Side-chain swaps in a minibinder against a Bacteroidales thioesterase-like protein

The target is a fluoroacetyl-CoA-specific thioesterase-like domain-containing protein from Bacteroidales.

Target sequence: MLTINQKKSFEVTVAEQHSAITVGSGDLPVLGTPAMIALMEQASVQLVTPHLEEGTSTVGIHLAVEHLKATPMGGKITVSAELTAIDGRKLSFALKAVNEAGETIGEGTLDRFIIDKERFMAKLS

Starting binder sequence: SEEEFEFDGYSAEALLALAELLEDEAEEEGDREEIREFIEEMEDAVANGDKAKFRMTLDAALAFVEEIES

Here is the predicted structure of the unmutated complex.
Amino acid sequence: MLTINQKKSFEVTVAEQHSAITVGSGDLPVLGTPAMIALMEQASVQLVTPHLEEGTSTVGIHLAVEHLKATPMGGKITVSAELTAIDGRKLSFALKAVNEAGETIGEGTLDRFIIDKERFMAKLS
Amino acid sequence: SEEEFEFDGYSAEALLALAELLEDEAEEEGDREEIREFIEEMEDAVANGDKAKFRMTLDAALAFVEEIES
Repeated sequence: MLTINQKKSFEVTVAEQHSAITVGSGDLPVLGTPAMIALMEQASVQLVTPHLEEGTSTVGIHLAVEHLKATPMGGKITVSAELTAIDGRKLSFALKAVNEAGETIGEGTLDRFIIDKERFMAKLS
Repeated sequence: SEEEFEFDGYSAEALLALAELLEDEAEEEGDREEIREFIEEMEDAVANGDKAKFRMTLDAALAFVEEIES
């Protein structure tokens, strides 16, 4: 059962697949903003997936994130999502990414909505 | 198209598809009609490039659905 204040976090070492160069968001060998955001969304999905009924998933409906500090290749970050509200099928999260020095390198909010997979996909046409 | 209207990381097309799903899932005809009105307002917001109206209308639609499903 999902409850407010549940949290999922994991550590990432910034590698080639995360770089701004690879994701196309810049030309420097640093963590790309799209990759940081994808990791944050991944944390939110990992948090909720064990609690979802079979045949359901979630879709993002609102995302607001700031990328506050650059992280060079090989830097380690901890990415987290915390469930802050449940409004029926709408789930709200606080997102954070922190480096080894304890500095916040990214933070923001995300809302996701629980959907039936087949029915949602049928509407994308 | 989704390229005509940027919206906080998620496409208007995907969010409209969500609203259409919610319309289909509503049991009562009156509730489906209310959701359809939200959808029409969201479509109008896209046509006018009005991101604030789109967001407000989406939020209202989701709140309505939460109420009827509670």

Nothing here is measured in the lab: every structure and every outcome is a computed prediction.

The first mutant, with Leu22Ser and Arg55Phe in the binder, is predicted to bind far less strongly than the starting design. Leu22 normally rests on the target's Phe113, while Arg55 lies against its His62 and hydrogen-bonds to its Ile61 backbone. The mutant cannot be placed reliably, but serine presumably covers Phe113 poorly, and a phenyl ring cannot supply that hydrogen bond.

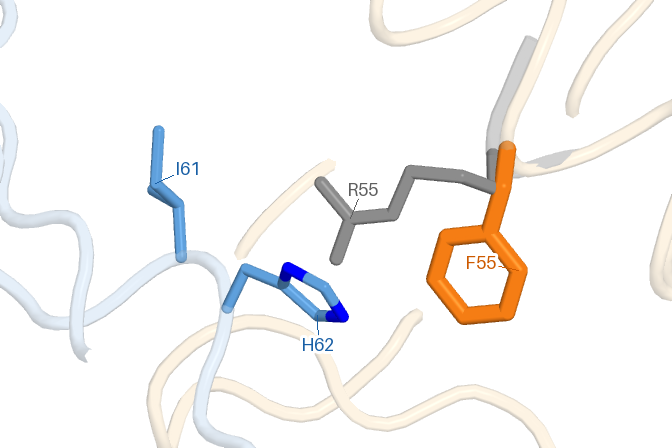
Arg55Phe near target Ile61 and His62, overlaid on the earlier pose, with the old side chain gray, the new one orange and target residues blue. Throughout, dashed lines are the polar contacts of just the one model drawn; the text follows the consensus of the predictions, so the two can differ.

Applied to the starting design, Tyr10Ser and Arg55Trp are predicted to disfavor binding. Tyr10, in a binder loop, nestles against target residues Gly60 through Leu63 and Leu110 and hydrogen-bonds to Glu41; serine holds none of these. Trp55 touches the target's Ile61 and His62 but lacks arginine's backbone bond. The binder also shifts, and its Asp8 stops packing against His62.

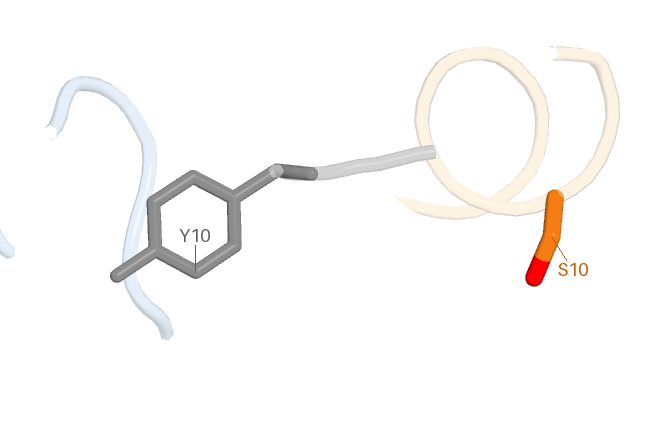
Tyr10Ser, with the old binder overlaid on the new pose and no target residue near enough to draw.

According to the prediction, the Asp8Met, Glu20Trp, Leu21Ile and Glu25Trp mutant binds far worse than the starting design. With no trustworthy pose, we can only look at what is given up. Asp8 hydrogen-bonds to the target's His62, Glu20 and Leu21 lean on its last helix, and Glu25 forms salt bridges with its Arg89 and Arg119. Removing acids beside such a basic surface is a plausible cost.

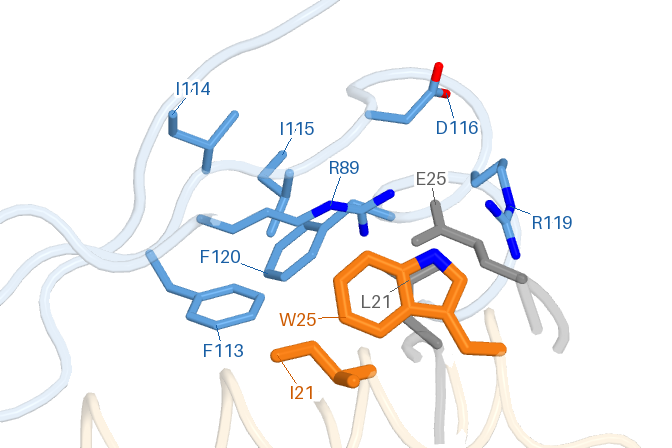
Leu21Ile and Glu25Trp beside target Arg89, Ile115, Arg119 and Phe120.

With Glu2Leu, Ala14His, Leu15His and Asn48Asp, predicted binding comes out weaker than for the starting design. Binder positions 2 and 48 stay off the interface. His14 reaches the target's Val59 and bonds to its Gly60 backbone, which alanine does not, and His15 keeps leucine's contact with target Ile61 while adding a backbone bond. The binder's Ala17 loses target Leu124, but the contacts do not readily explain the decline.

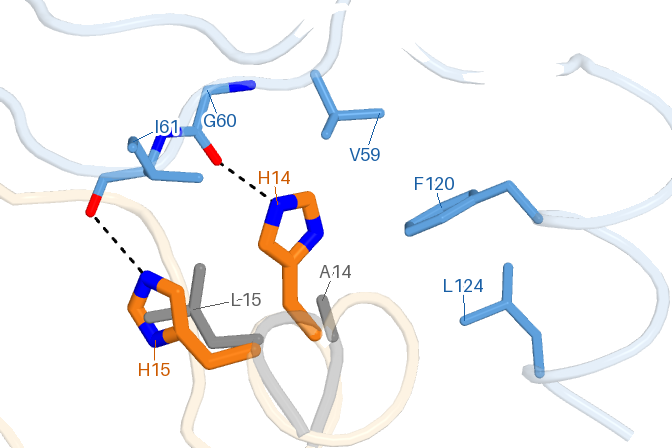
Ala14His and Leu15His with target Val59, Gly60, Ile61, Phe120 and Leu124.

The Glu13Asn, Leu15Met, Leu21Gly and Arg55Glu mutant is expected to bind much less strongly, and its placement is uncertain. Leu21, on the binder's first helix, ordinarily fills the space against target Ile115, Arg119 and Phe120. Glycine would empty that space and could loosen the helix, while Glu55 cannot donate arginine's hydrogen bond to the target backbone.

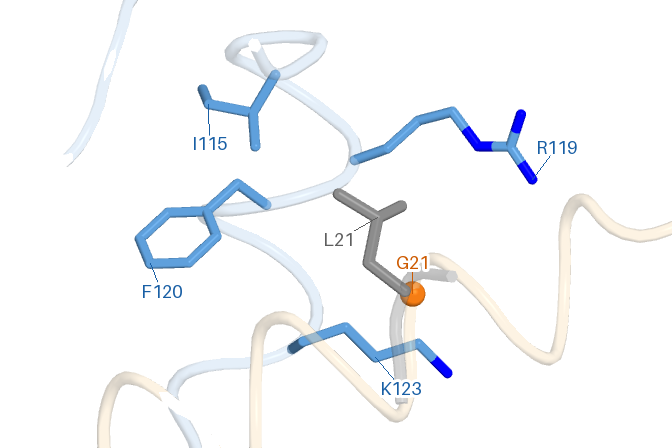
Leu21Gly, overlaid on the earlier pose, with target Ile115, Arg119, Phe120 and Lys123.

Made in the starting design, Tyr10Met, Leu15Val, Leu21Glu and Glu25Trp strongly disfavor predicted binding. No convincing complex emerges. All four swaps replace interface residues: Tyr10 and Leu15 meet the target strand around Ile61, Leu21 covers its Ile115 and Phe120, and Glu25 pairs with its arginines. Packing and charge pairing may well suffer together.

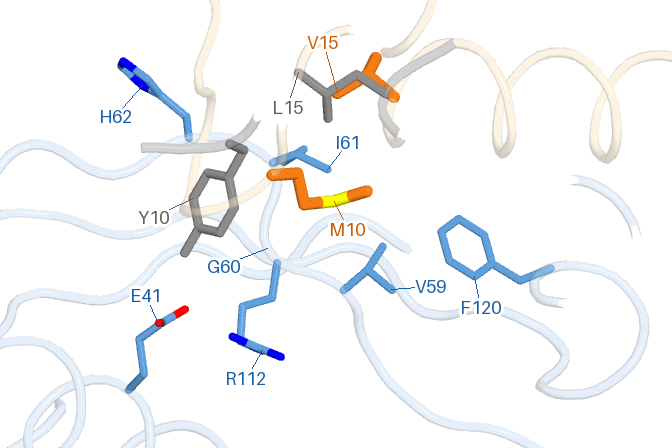
Tyr10Met and Leu15Val, overlaid on the earlier pose, near target Glu41, Gly60, Ile61 and His62.

In the prediction, the Leu15Ala and Glu20Tyr mutant binds far worse than the starting design. Leu15 sits against the target's Ile61 and Glu20 against its Lys123. Alanine is probably too short for the first contact, and tyrosine removes a negative charge near the lysine, though there is no dependable pose in which to check either idea.

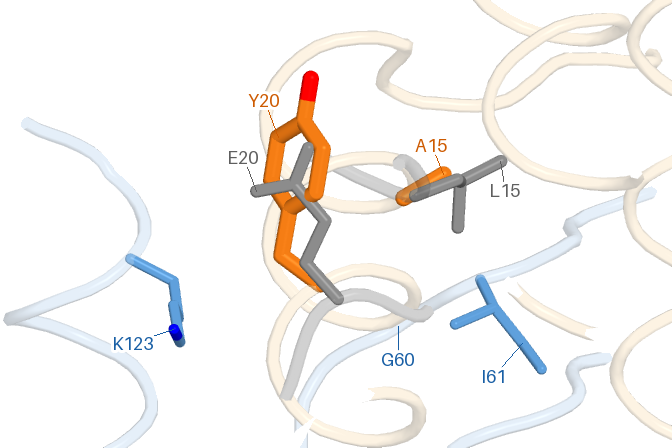
Glu20Tyr and Leu15Ala with target Gly60, Ile61 and Lys123.

With Ser1Asp, Glu2Leu, Tyr10Phe and Ala14Ser, computed binding comes out stronger than for the starting design. Binder positions 1 and 2 make no lasting contact, and Ser14 only grazes target Phe120 and Leu124, as alanine does. Phe10 keeps all of tyrosine's packing but gives up the bond to target Glu41, which suggests that the ring matters more than the hydroxyl. No new contact accounts for the gain. This becomes the best design so far, and all four swaps carry forward.

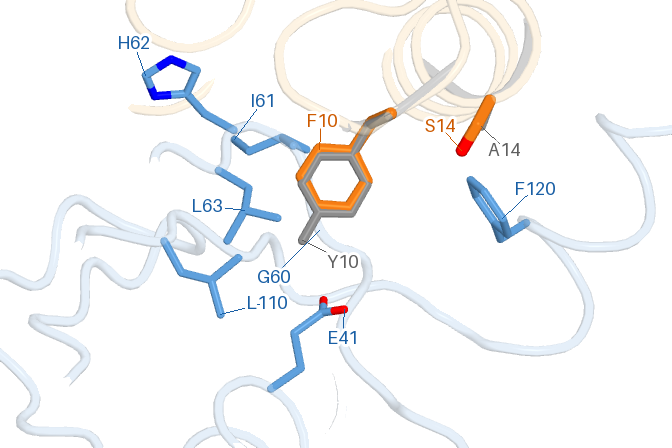
Tyr10Phe and Ala14Ser with target Glu41, Gly60 through Leu63, Leu110 and Phe120.

The Asp8Gly and Ser14Phe mutant is predicted to bind less strongly than that new design. Phe14 gains packing against target Val59 and Phe120, and the binder's Leu18 also reaches Phe120. However, Gly8 loses aspartate's hold on target His62 and the main-chain bond to Leu63, and the binder's Phe10 slips off Leu110. The added packing seems not to repay a looser loop.

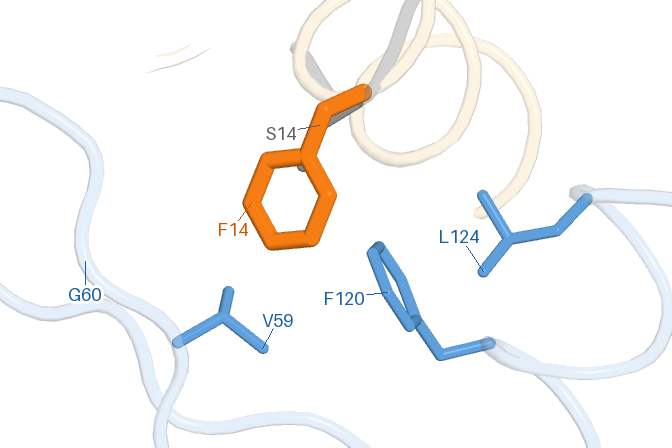
Ser14Phe among target Val59, Gly60, Phe120 and Leu124.

Applied to the best design so far, Asp8Glu, Leu18Pro, Glu20Asp and Glu66Val are predicted to disfavor binding heavily, leaving no reliable pose. The original residues touch the target's His62, Phe113, Lys123 and Asp87, respectively. Proline is the natural suspect, since it could both distort the binder's first helix and uncover Phe113, but it is not tested alone.

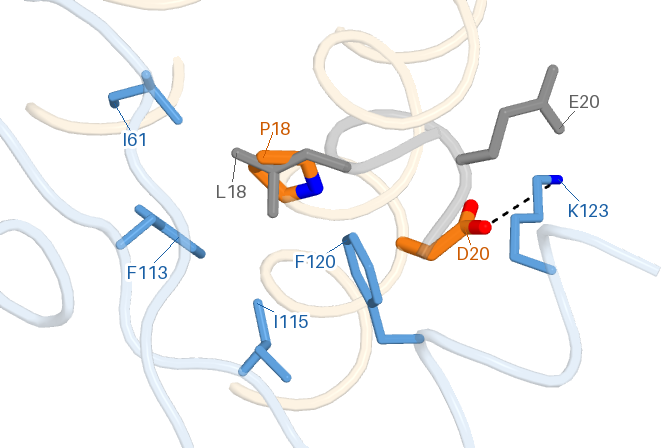
Leu18Pro and Glu20Asp near target Phe113, Ile115, Phe120 and Lys123.

According to the prediction, the Asp8Glu, Leu22Tyr, Glu25Tyr and Glu69Gln mutant binds far worse than the best design so far. Glu25 and Glu69 both form salt bridges with the target's Arg89, and Glu25 also with Arg119; neutral replacements cannot do this. Tyr22 may also be too bulky for leucine's place against target Phe113, although the mutant's position is unresolved.

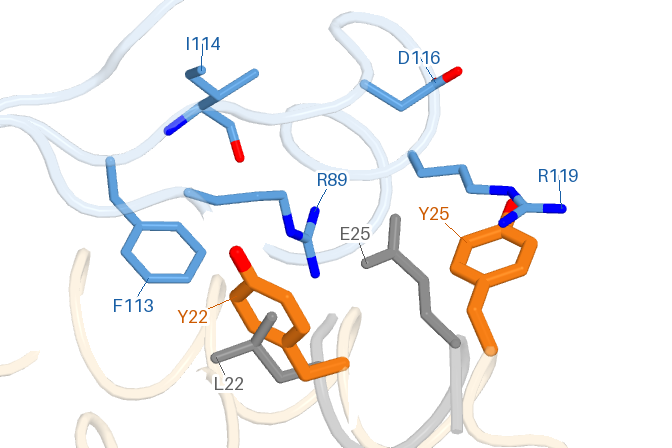
Glu25Tyr and Leu22Tyr, overlaid on the earlier pose, with target Arg89, Phe113 and Arg119.

With Phe7Val and Leu15Tyr, modelled binding comes out far stronger than for the best design so far. Tyr15 preserves leucine's packing against target Ile61 and adds a hydrogen bond to that residue's backbone, a good match for a strand offering both a greasy side chain and accessible main chain. Elsewhere, binder Glu13 gains contact with target Leu124, and binder Asp24 stops packing against Lys123 while keeping its salt bridge. Position 7 has no steady contact before or after, so Tyr15 is the likelier cause, though Val7 could help indirectly. Both swaps are kept in the new best design.

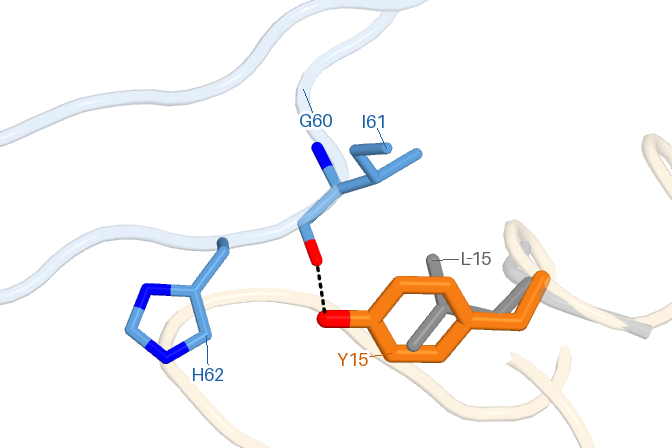
Leu15Tyr beside target Gly60, Ile61 and His62.

The Gly9Ile, Phe10His, Glu25Tyr and Arg55Tyr mutant is expected to bind far less strongly than this design, and cannot be positioned with confidence. Histidine brings a smaller, more polar ring to the patch around target Leu63 and Leu110, and isoleucine may strain the neighboring binder loop. The swaps also remove Glu25's salt bridges and the arginine that bonds to the target's Ile61 backbone.

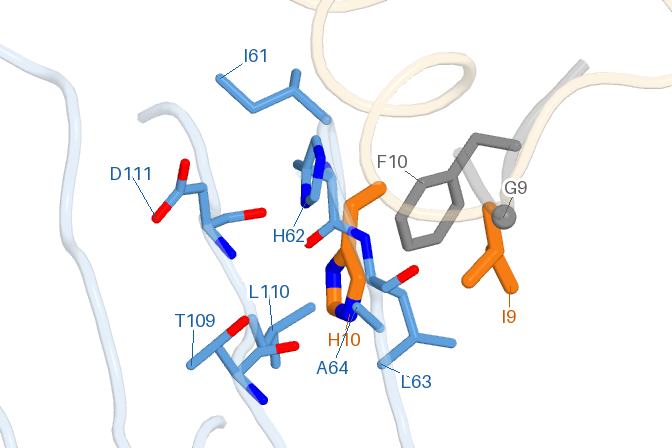
Phe10His and Gly9Ile, overlaid on the earlier pose, near target Ile61, His62, Leu63 and Leu110.

Added to the best design so far, Phe10Gln, Glu20Tyr, Leu21Tyr and Glu66His sharply disfavor predicted binding. Tyr20 and His66 keep the contacts with target Lys123 and Asp87, and Tyr21 retains leucine's packing while adding bonds to target Arg89 and the Asp116 backbone. Binder Leu18 and Asp24 gain contacts too. But Gln10 trades the ring's broad packing for a bond to the target's Gly60 backbone, binder Asp8 lets go of His62 and Leu63, and binder Glu13 leaves Leu124. New hydrogen bonds apparently cannot replace a well-seated loop.

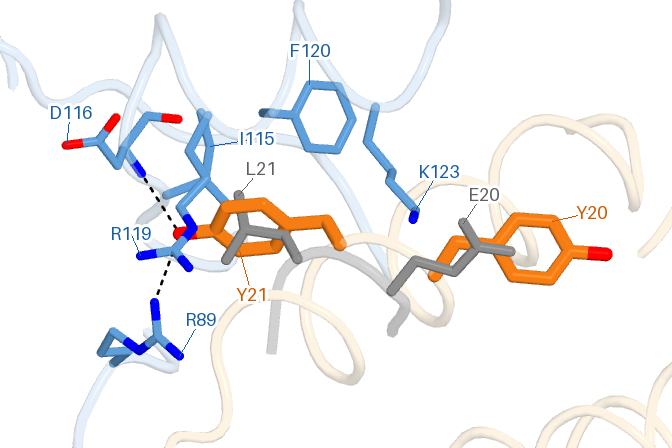
Leu21Tyr and Glu20Tyr with target Arg89, Asp116, Arg119, Phe120 and Lys123.

The prediction has the Phe10Met and Leu18Arg mutant binding far worse than the best design so far, with no credible pose. Methionine is hydrophobic but lacks the flat face that Phe10 lays against the target strand. Arginine puts a charge where Leu18 meets target Phe113, so both hydrophobic patches may be compromised.

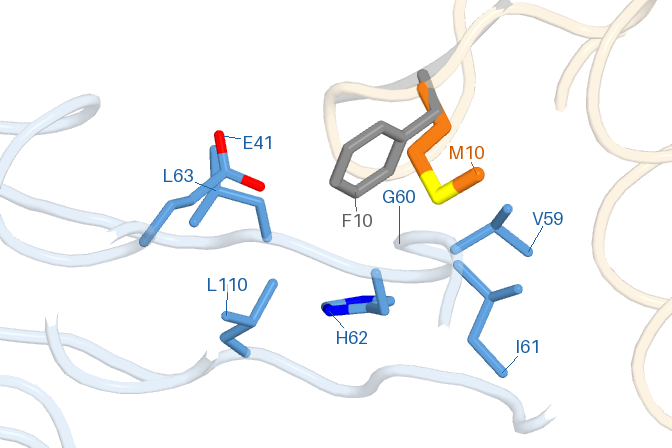
Phe10Met, overlaid on the earlier pose, with target Glu41, Val59 through Leu63 and Leu110.

With Leu21Ile and Glu69Lys, computed binding comes out far weaker than for the best design so far. Ile21 still touches target Arg119 and Phe120 but loses Ile115, perhaps because it branches closer to the backbone. Lys69 replaces a salt bridge to target Arg89 with a positive charge right beside it. Either the lost packing or the repulsion could dominate.

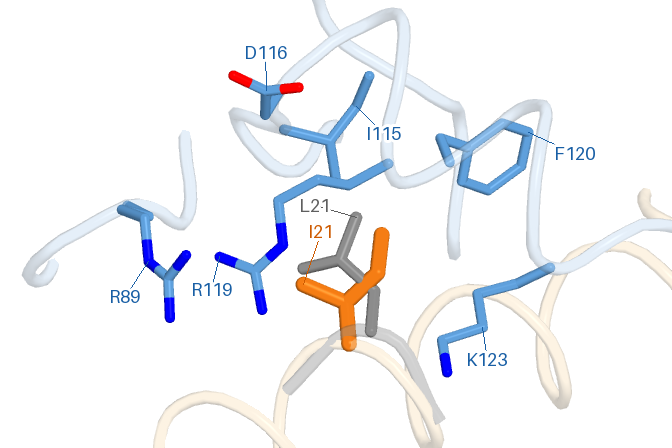
Leu21Ile near target Arg89, Ile115, Arg119 and Phe120.

The Phe10Tyr and Tyr15His mutant is predicted to bind less strongly than the best design so far. Tyr10 keeps the ring's packing and regains the bond to target Glu41, whereas His15 stays against target Ile61 but loses the backbone bond. The Glu41 bond again appears to buy little, although the two swaps cannot be separated.

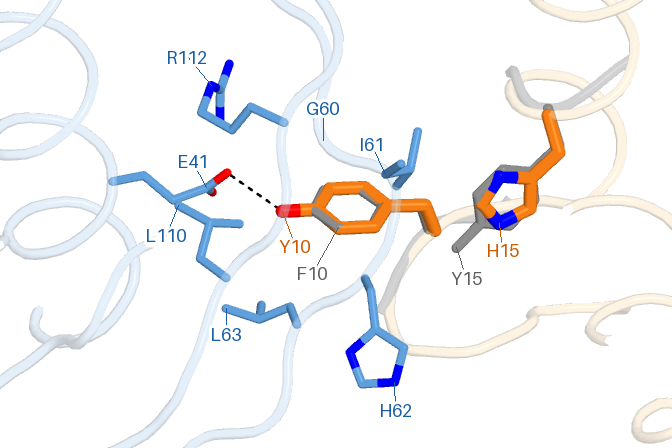
Phe10Tyr and Tyr15His with target Glu41, Gly60 through Leu63 and Leu110.

Applied to the best design so far, Asp8Gln, Phe10Ile, Ser14Gln and Ala17Glu are predicted to disfavor binding greatly, and no clear pose results. The first two alter the loop residues lying on target His62 and Leu63. Ser14 skims target Phe120 and Leu124, and Ala17 fits against these and Lys123, so longer polar side chains may crowd that helix.

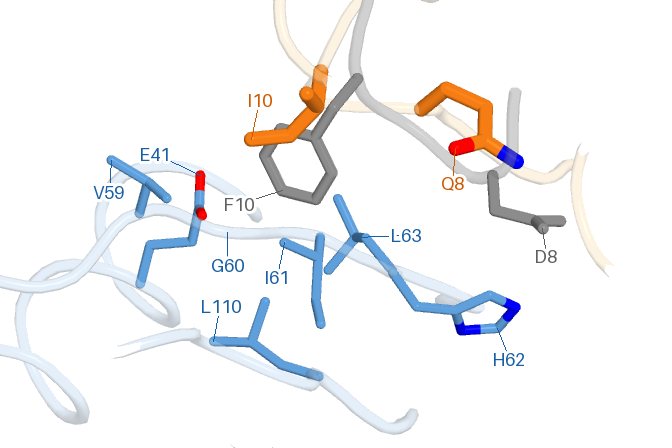
Phe10Ile and Asp8Gln near target Ile61, His62, Leu63 and Leu110.

The best design overall is the one reached with Phe7Val and Leu15Tyr, which also carries Ser1Asp, Glu2Leu, Tyr10Phe and Ala14Ser. It is predicted to bind far better than the start, with a confidently modelled interface.

Final binder sequence: DLEEFEVDGFSAESYLALAELLEDEAEEEGDREEIREFIEEMEDAVANGDKAKFRMTLDAALAFVEEIES

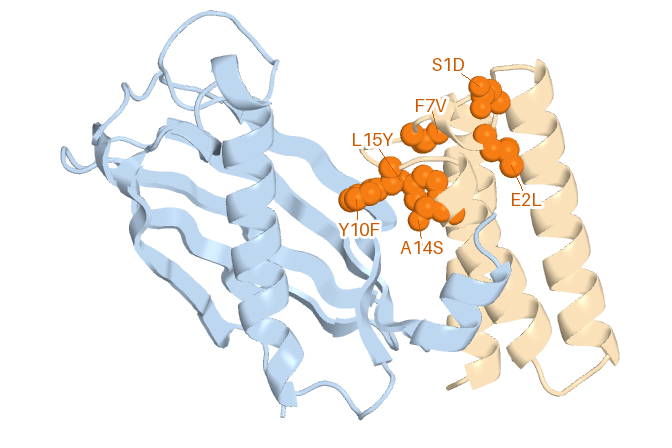
The final complex, with the target pale blue, the binder pale orange and side chains that differ from the start as orange spheres.

The predictions favor a binder that holds the target's Gly60 to Leu63 strand closely. That means a six-membered aromatic ring at binder position 10, phenylalanine in the best design, and a tyrosine at 15 that both packs against Ile61 and bonds to its backbone. The binder's Asp8 and Arg55 complete this grip, with hydrogen bonds to the target main chain from the former's backbone and the latter's side chain.

Next to the strand, the favored designs keep leucines at binder positions 18, 22 and 62 against target Phe113, Leu21 against target Ile115 and Phe120, and small residues at 14 and 17. Around the rim they keep acids: binder Glu20 and Asp24 by target Lys123, Glu25 by Arg89 and Arg119, and Glu69 by Arg89.

Every mutant combines swaps, so these preferences are inferences, and position 62 is never varied. With that caution, the predictions argue against losing the benzene ring at 10, enlarging 14 or 17, replacing the leucines at 18, 21 and 22, and neutralizing or reversing the acids that face the target's arginines. Extra contacts alone are a poor guide, since several mutants gain them and are still predicted to bind worse.